# Side-chain edits in a minibinder against a DUF5615 domain-containing protein

Target, a DUF5615 domain-containing protein from Alphaproteobacteria: MLRLLLDECLSPTLVARAQARGVDATHVRFLGKAGYQDYNLIDIILAGEYCFVTNNARDFLKLFAEVEWHDGLVIILPQTRLAEQIVLFEAALDFVGGLDHTINRVVEVHSATDIRLSNLPPDELR

Starting minibinder, 85 residues: NLPFVPASEQRRYIPKTPEGRRLLEEKASYRRQNLAAADRLEATSAGSPGGRAEKARLRAEIAALKRQFFRALQELLRVLKRQDQ

Computed backbone of the complex, before any changes:
């Protein structure tokens, strides 16, 4: 159900943390897609049915806003050293793992205790 | 092996034929049904025996609607390309 793809800006060591929690996860470097332009990477994200994890809010919020159907976007907003990045990522895993679904949802991690959920594209029926 | 359409291509097309308009409405309908099923999934408690079965049914429905949405989208894009020739 939940399949994560981690963006190049995040440490590949986070994959092991997700896998230890039973989450199917990989990193763009392991798909051989490191260095891909964002507009090419989004096609891979959607075709692979990944929930995408990045700290590049600006570029990916714009791209995902143009998509009618996606499997979720997780944004880790603080730009931090690895130790704190792990804490934020594991908080995100706990939050996302508690969701019944991630369809057309954005999870914004502002801190380990401040995680916000919204829809993208905005759906007026909700 | 779901059909995929790049985000940039999804925004470019306006149907000019009855077939294209019908496919656009079918696609939109599958999306609405999927989002409604997702809302019902969240509203259903797994704490009762009927609850777990209902959540399983809703997950299957969501998966089927996803396939129908992408199939309708692919057909729509095919029609739109022909109308622009």
């Amino acid at each position: 159900m939940l399949r994560l793809l981690l963006d190049e800006c995040l440490s590949p060591t986070l994959v092991a943390r997700a896998q230890a929690r039973g989450v199917d996860a990989t990193h763009v470097r392991f798909l051989g897609k490191a260095g891909y332009q964002d507009y090419n990477l989004i096609d891979i994200i959607l075709a692979g049915e990944y929930c995408f994890v990045t700290n590049n809010a600006r570029d990916f919020l714009k791209l995902f806003a143009e998509v009618e159907w996606h499997d979720g976007l997780v944004i880790i907003l603080p730009q931090t050293r690895l130790a704190e990045q792990i804490v934020l990522f594991e908080a995100a895993l706990d939050f996302v793992g508690g969701l019944d679904h991630t369809i057309n949802r954005v999870v914004e991690v502002h801190s380990a205790t401040d995680i916000r959920l919204s829809n993208l594209p905005p759906d007026e029926l909700r | 092996n779901l059909p995929f359409v790049p985000a940039s291509e999804q925004r470019r097309y306006i149907p000019k034929t009855p077939e294209g308009r019908r496919l656009l409405e079918e696609k939109a309908s599958y999306r609405r049904q999927n989002l409604a099923a997702a809302d019902r999934l969240e509203a259903t408690s797994a704490g009762s025996p009927g609850g777990r079965a209902e959540k399983a049914r809703l997950r299957a429905e969501i998966a089927a609607l996803k396939r129908q949405f992408f199939r309708a989208l692919q057909e729509l894009l095919r029609v739109l390309k022909r109308q622009d020739q």

The site was largely acidic and made mostly of loops. Binder helices 2 and 3 covered target Glu68 and Trp69 and a second patch formed by target Asp100, His101 and Arg105, while the binder's N-terminal loop lay against target Asp43 and Leu46. All structures and binding outcomes here were predicted from models, not measured. Each candidate was made from, and compared with, the best design so far, called the baseline.

## L41S

The interface after L41S was predicted to be far less stable. Binder Leu41, in helix 2, had rested against target Asp100, and the variant could not be placed reliably. Serine is small and polar, and probably gave up useful packing. The starting design remained the baseline.

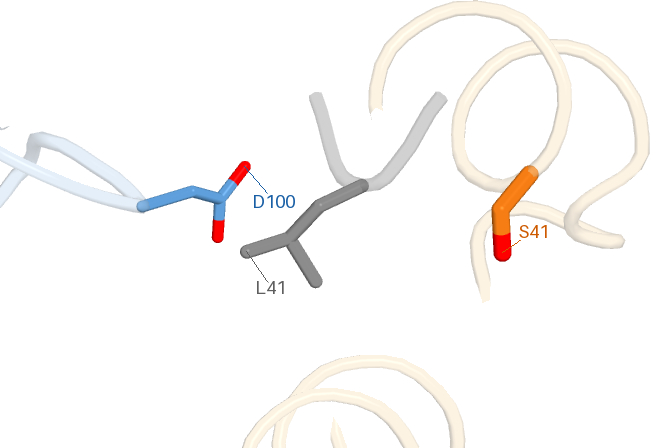
L41S overlaid on the earlier pose near target Asp100, with the old side chain gray, the new one orange and target residues blue. Here and below, any dashes link polar atoms that lie close in one sampled model; the text counts only contacts that most of the models share.

## L35R

Under L35R, modelled binding was far worse, and the edit was dropped. Leu35, in binder helix 2, had grazed target Ile103, Asp123 and Arg126. No dependable complex emerged, but a long cation may have been crowded there or repelled by that target arginine.

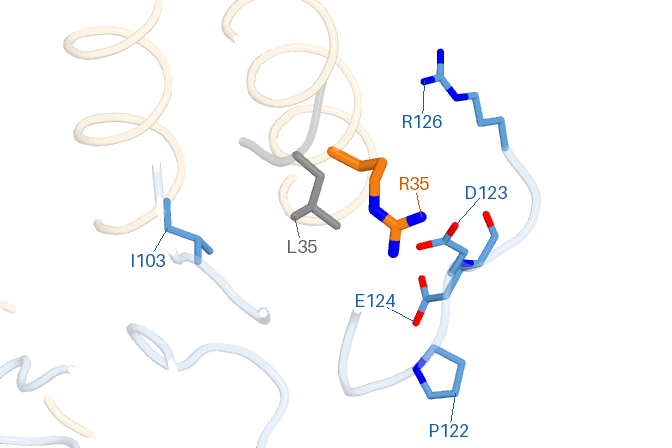
L35R near target Ile103, Asp123 and Arg126.

## A38N and E42R

The A38N/E42R variant seemed, in the prediction, to bind far less strongly than the baseline and was discarded. In binder helix 2, Ala38 and Glu42 had both touched target His101, with the glutamate also forming a salt bridge to target Arg105. The new arrangement was uncertain. Charge reversal or crowding by asparagine could each have contributed.

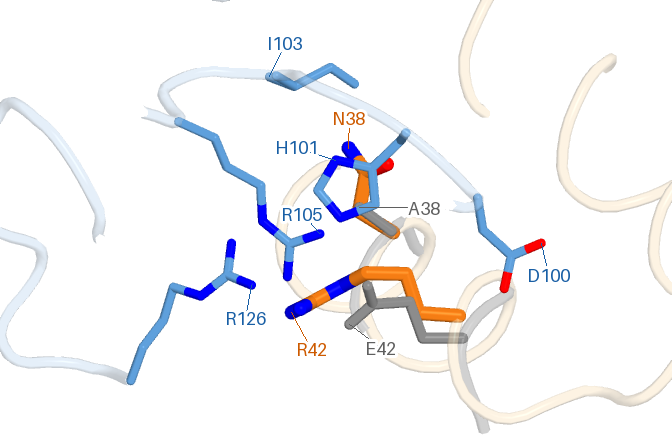
A38N and E42R overlaid on the earlier pose near target Asp100, His101 and Arg105.

## L41F

For L41F, predicted binding was far lower, so leucine stayed. Its contact with target Asp100 gave way to an unresolved binding mode. Since serine and phenylalanine both fared badly, binder position 41 appeared to depend on leucine's size and shape, beyond hydrophobicity alone.

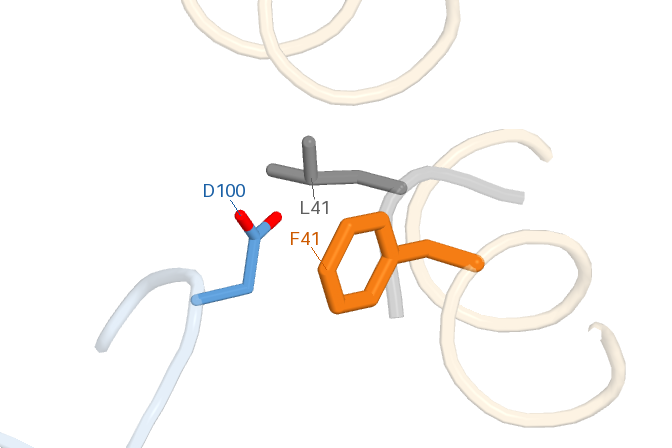
L41F beside target Asp100.

## K66M

Once K66M was introduced, the modelled interaction weakened sharply. Lys66, in binder helix 3, had lain against target Trp69 and formed salt bridges with target Glu49 and Asp71. Methionine offers similar length without the charge, which probably mattered, although the variant had no trustworthy placement. Lysine was retained.

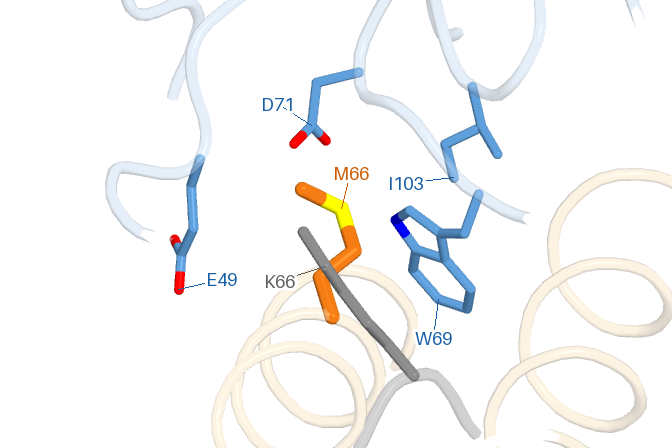
K66M among target Glu49, Trp69 and Asp71.

## F69Y

With F69Y in place, the baseline was predicted to be outperformed. The ring, in binder helix 3, still met target Trp69, and tyrosine added a hydrogen bond to target Glu68, a plausible source of the gain. Binder Phe4 also rearranged its contacts, gaining a backbone hydrogen bond to target Asp43. This candidate became the baseline.

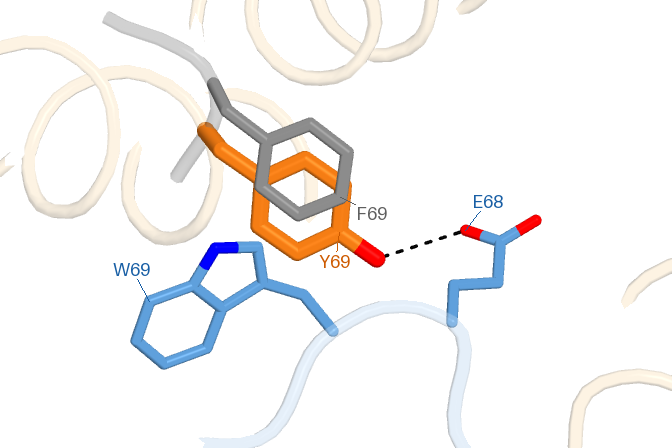
F69Y beside target Glu68 and Trp69.

## F4T

The modelled interface after F4T was plausibly as stable as before. Binder loop residue Phe4 had covered target Ile42, Leu46, Glu66 and Val67, whereas threonine only brushed target Ala47. The binder shifted, bringing its Ala7 against target Ile42 and Asp43, perhaps in compensation. The edit was not kept.

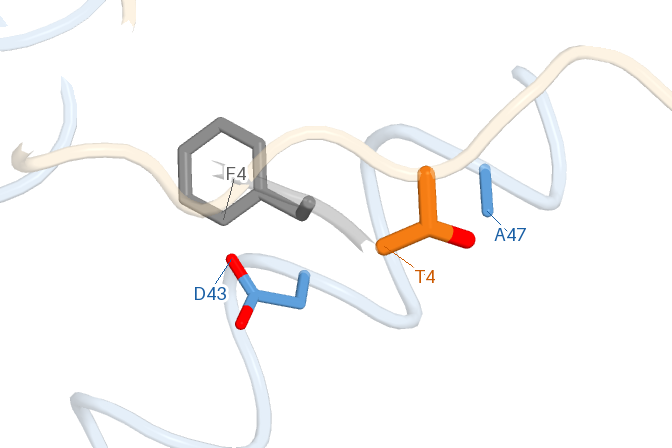
F4T near target Asp43 and Ala47, with the old binder overlaid on the new pose.

## P6G

Under P6G, predicted binding was essentially unaffected. Pro6, in the binder's N-terminal loop, had leaned on target Glu66, while glycine made no lasting contact. That packing was either dispensable or offset by a salt bridge from binder Arg59 to target Asp100. The baseline stood.

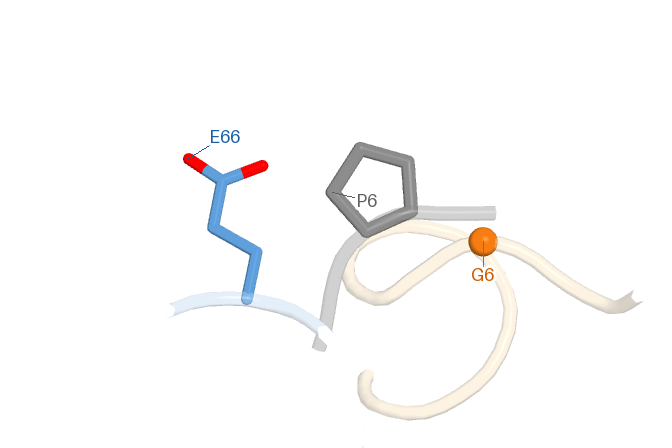
P6G beside target Glu66.

## E42Y

The E42Y variant appeared to bind far less strongly than the baseline in the model, and was rejected. Binder Glu42 had contacted target His101 and paired with target Arg105, and the variant found no convincing orientation. Loss of the negative charge, the ring's bulk, or both may have been responsible.

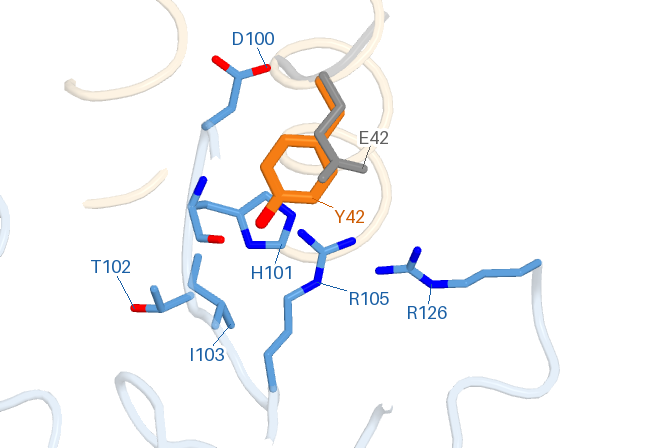
E42Y overlaid on the earlier pose near target Asp100, His101 and Arg105.

## F4R

For F4R, computed binding was about steady, leaving the baseline unchanged. Arginine gave up the ring's hydrophobic packing and merely skimmed target Asp43 and Ala47. As with threonine, binder Ala7 engaged target Ile42 and Asp43, suggesting that this end of the binder could settle in alternative ways.

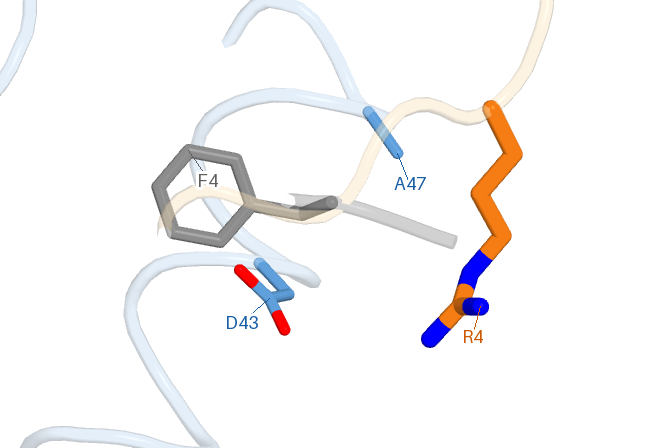
F4R near target Asp43 and Ala47, with the old binder overlaid on the new pose.

## A7S

Once A7S was introduced, the predicted interaction persisted at about the same strength. Ala7, in binder helix 1, had held target Glu66 through packing and backbone hydrogen bonds, whereas serine kept no stable contact. A salt bridge from binder Arg59 to target Asp100 may have compensated. Serine was not adopted.

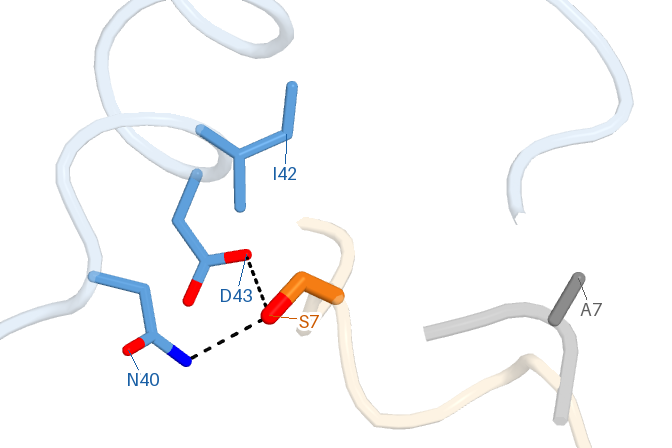
A7S near target Asn40, Ile42 and Asp43, with the old binder overlaid on the new pose.

## A7Y

With A7Y, the candidate was expected to outperform the baseline as a binder. Tyrosine preserved the backbone hydrogen bonds to target Glu66 and extended its packing to target Glu68, probably burying more surface. Elsewhere, binder Ile62 met target Ile103, while binder Asn34 lost a hydrogen bond to target Trp69. A7Y joined F69Y in the baseline.

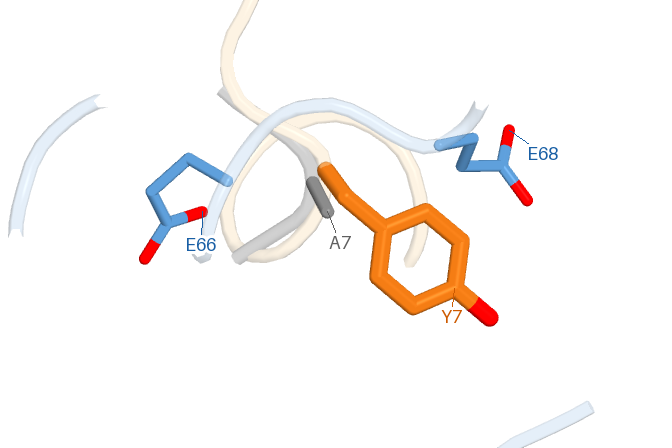
A7Y beside target Glu66 and Glu68.

## P3H and E42R

The interface after P3H and E42R was computed to be far less stable, and neither edit was kept. Binder loop residue Pro3 had scarcely reached target Asp43, whereas binder Glu42 had paired with target Arg105. Repulsion between arginines was a reasonable explanation, but the geometry was unreliable and the edits were not separated.

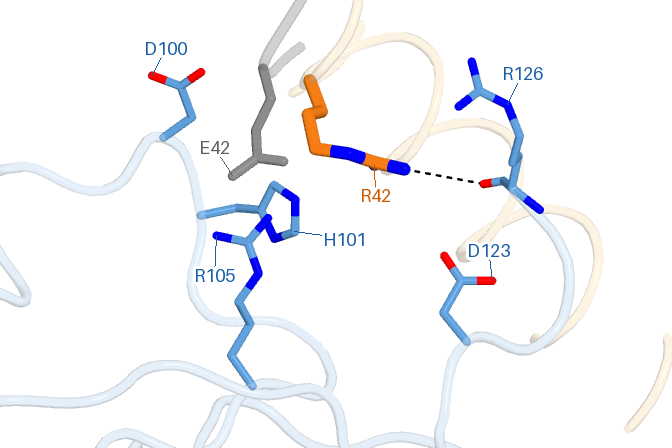
E42R near target Asp100, His101 and Arg105.

## N34G and Y69F

Under N34G and Y69F, predicted binding was better. Glycine in binder helix 2 gave up most of asparagine's contact with target Trp69, and the restored phenylalanine lay against target Glu68 and Trp69 without tyrosine's hydrogen bond. Meanwhile, binder Arg31 reached target Trp69, binder Tyr7 reached target Leu125, and binder Gln10 hydrogen-bonded to target Glu68. Smaller side chains may have allowed closer seating, though neither edit could be credited alone. Both entered the baseline.

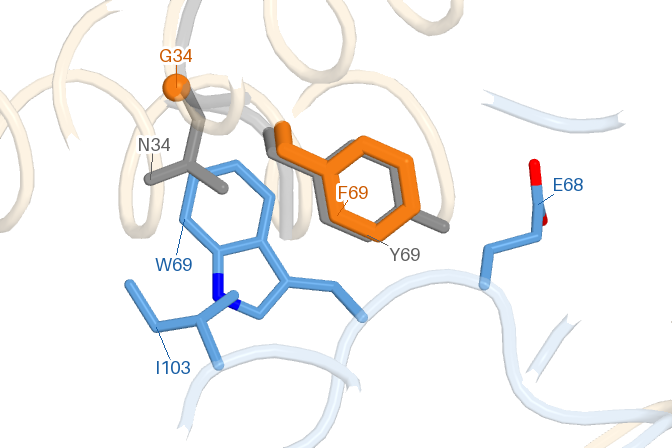
N34G and Y69F near target Glu68, Trp69 and Ile103.

## E42D

The modelled E42D variant seemed to bind about as strongly as the baseline. Aspartate kept the salt bridge to target Arg105 and hydrogen-bonded to target His101, but sat near the like charge of target Asp100. Charge thus appeared more important than exact length at binder position 42. Glutamate stayed.

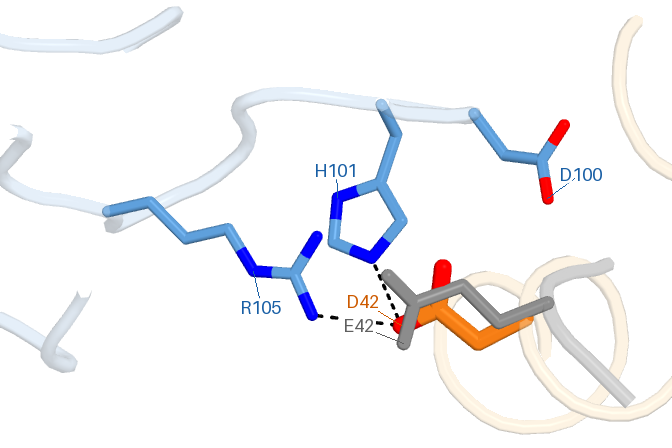
E42D among target Asp100, His101 and Arg105.

## I62V

For I62V, predicted binding held roughly steady. Both side chains, in binder helix 3, only grazed target Trp69 and Ile103, which may explain the tolerance. Some contacts elsewhere lapsed, including that of binder Arg31 with target Trp69, at no evident cost. The baseline was retained.

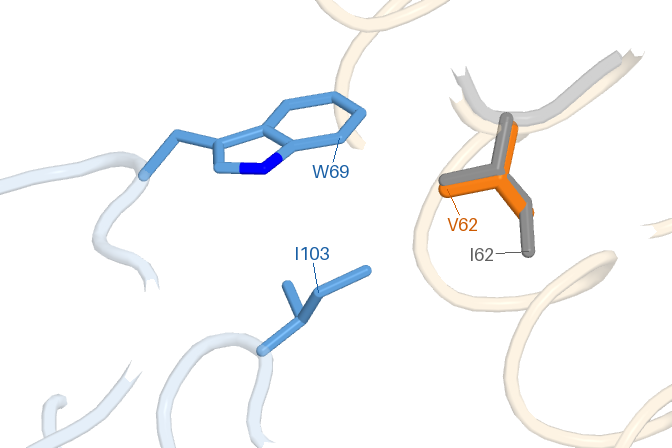
I62V near target Trp69 and Ile103.

## A38L and F69Y

Once A38L and F69Y were introduced, the computed interaction remained much as before. Binder Leu38 reached target Ile103 as well as His101, and binder Tyr69 again hydrogen-bonded to target Glu68. However, binder Gln10 lost its bond to that glutamate, and binder Tyr7 left target Leu125. Gains and losses may have cancelled, and neither edit was carried forward.

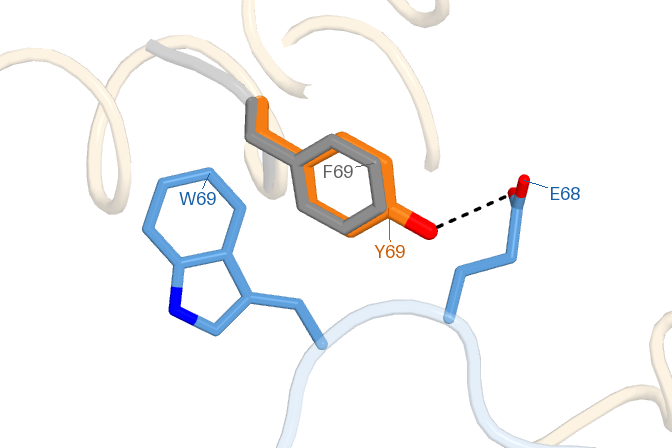
F69Y beside target Glu68 and Trp69.

## Y30Q and E42D

With Y30Q and E42D, the baseline was roughly matched in predicted binding, and it stayed in place. Position 30, in binder helix 2, was marginal to target Trp69 with either side chain. Binder Asp42 again preserved the salt bridge to target Arg105, consistent with the result for E42D alone.

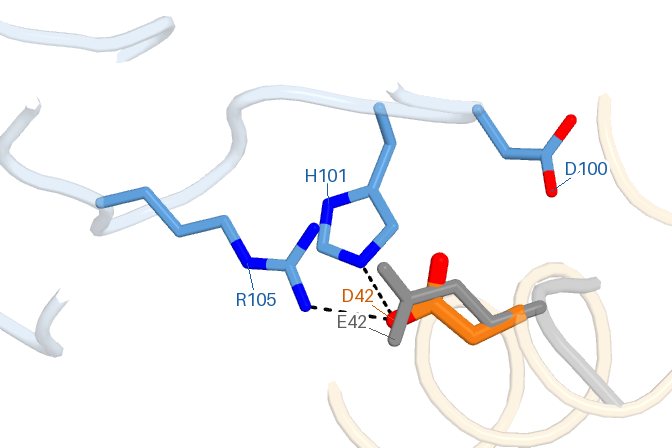
E42D near target Asp100, His101 and Arg105.

## The design carrying A7Y and N34G

The best design came from the N34G/Y69F candidate and was predicted to bind far better than the start. Because position 69 had reverted, it differed only by A7Y and N34G.

Final sequence: NLPFVPYSEQRRYIPKTPEGRRLLEEKASYRRQGLAAADRLEATSAGSPGGRAEKARLRAEIAALKRQFFRALQELLRVLKRQDQ

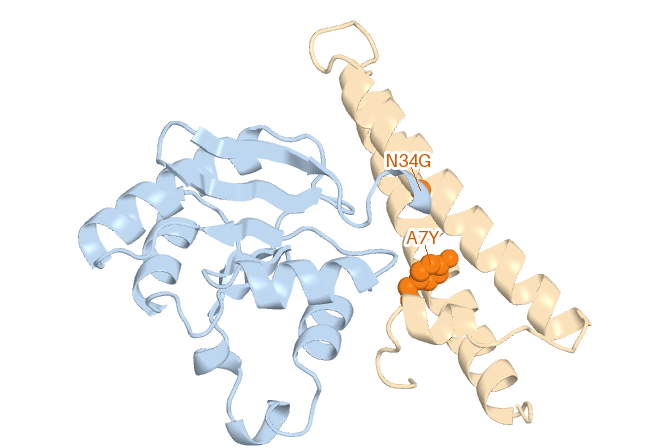
The final complex, with the target pale blue, the binder pale orange and side chains that differ from the start as orange spheres.

The predictions favored a binder whose helices 2 and 3 matched the target's charges: an acid at position 42 facing target Arg105, and lysine at 66 facing target Glu49 and Asp71. They also favored leucines at binder positions 35 and 41, an aromatic ring at 69 against target Trp69, and tyrosine at 7 across target Glu66 and Glu68. Tyrosine at 69 helped in the starting background, while the best design paired phenylalanine there with glycine at 34.

Binder positions 4, 6 and 62 tolerated the replacements tried. The changes the models disfavored were loss of the charge at 42 or 66, arginine at 35, and a small polar or bulky aromatic side chain at 41.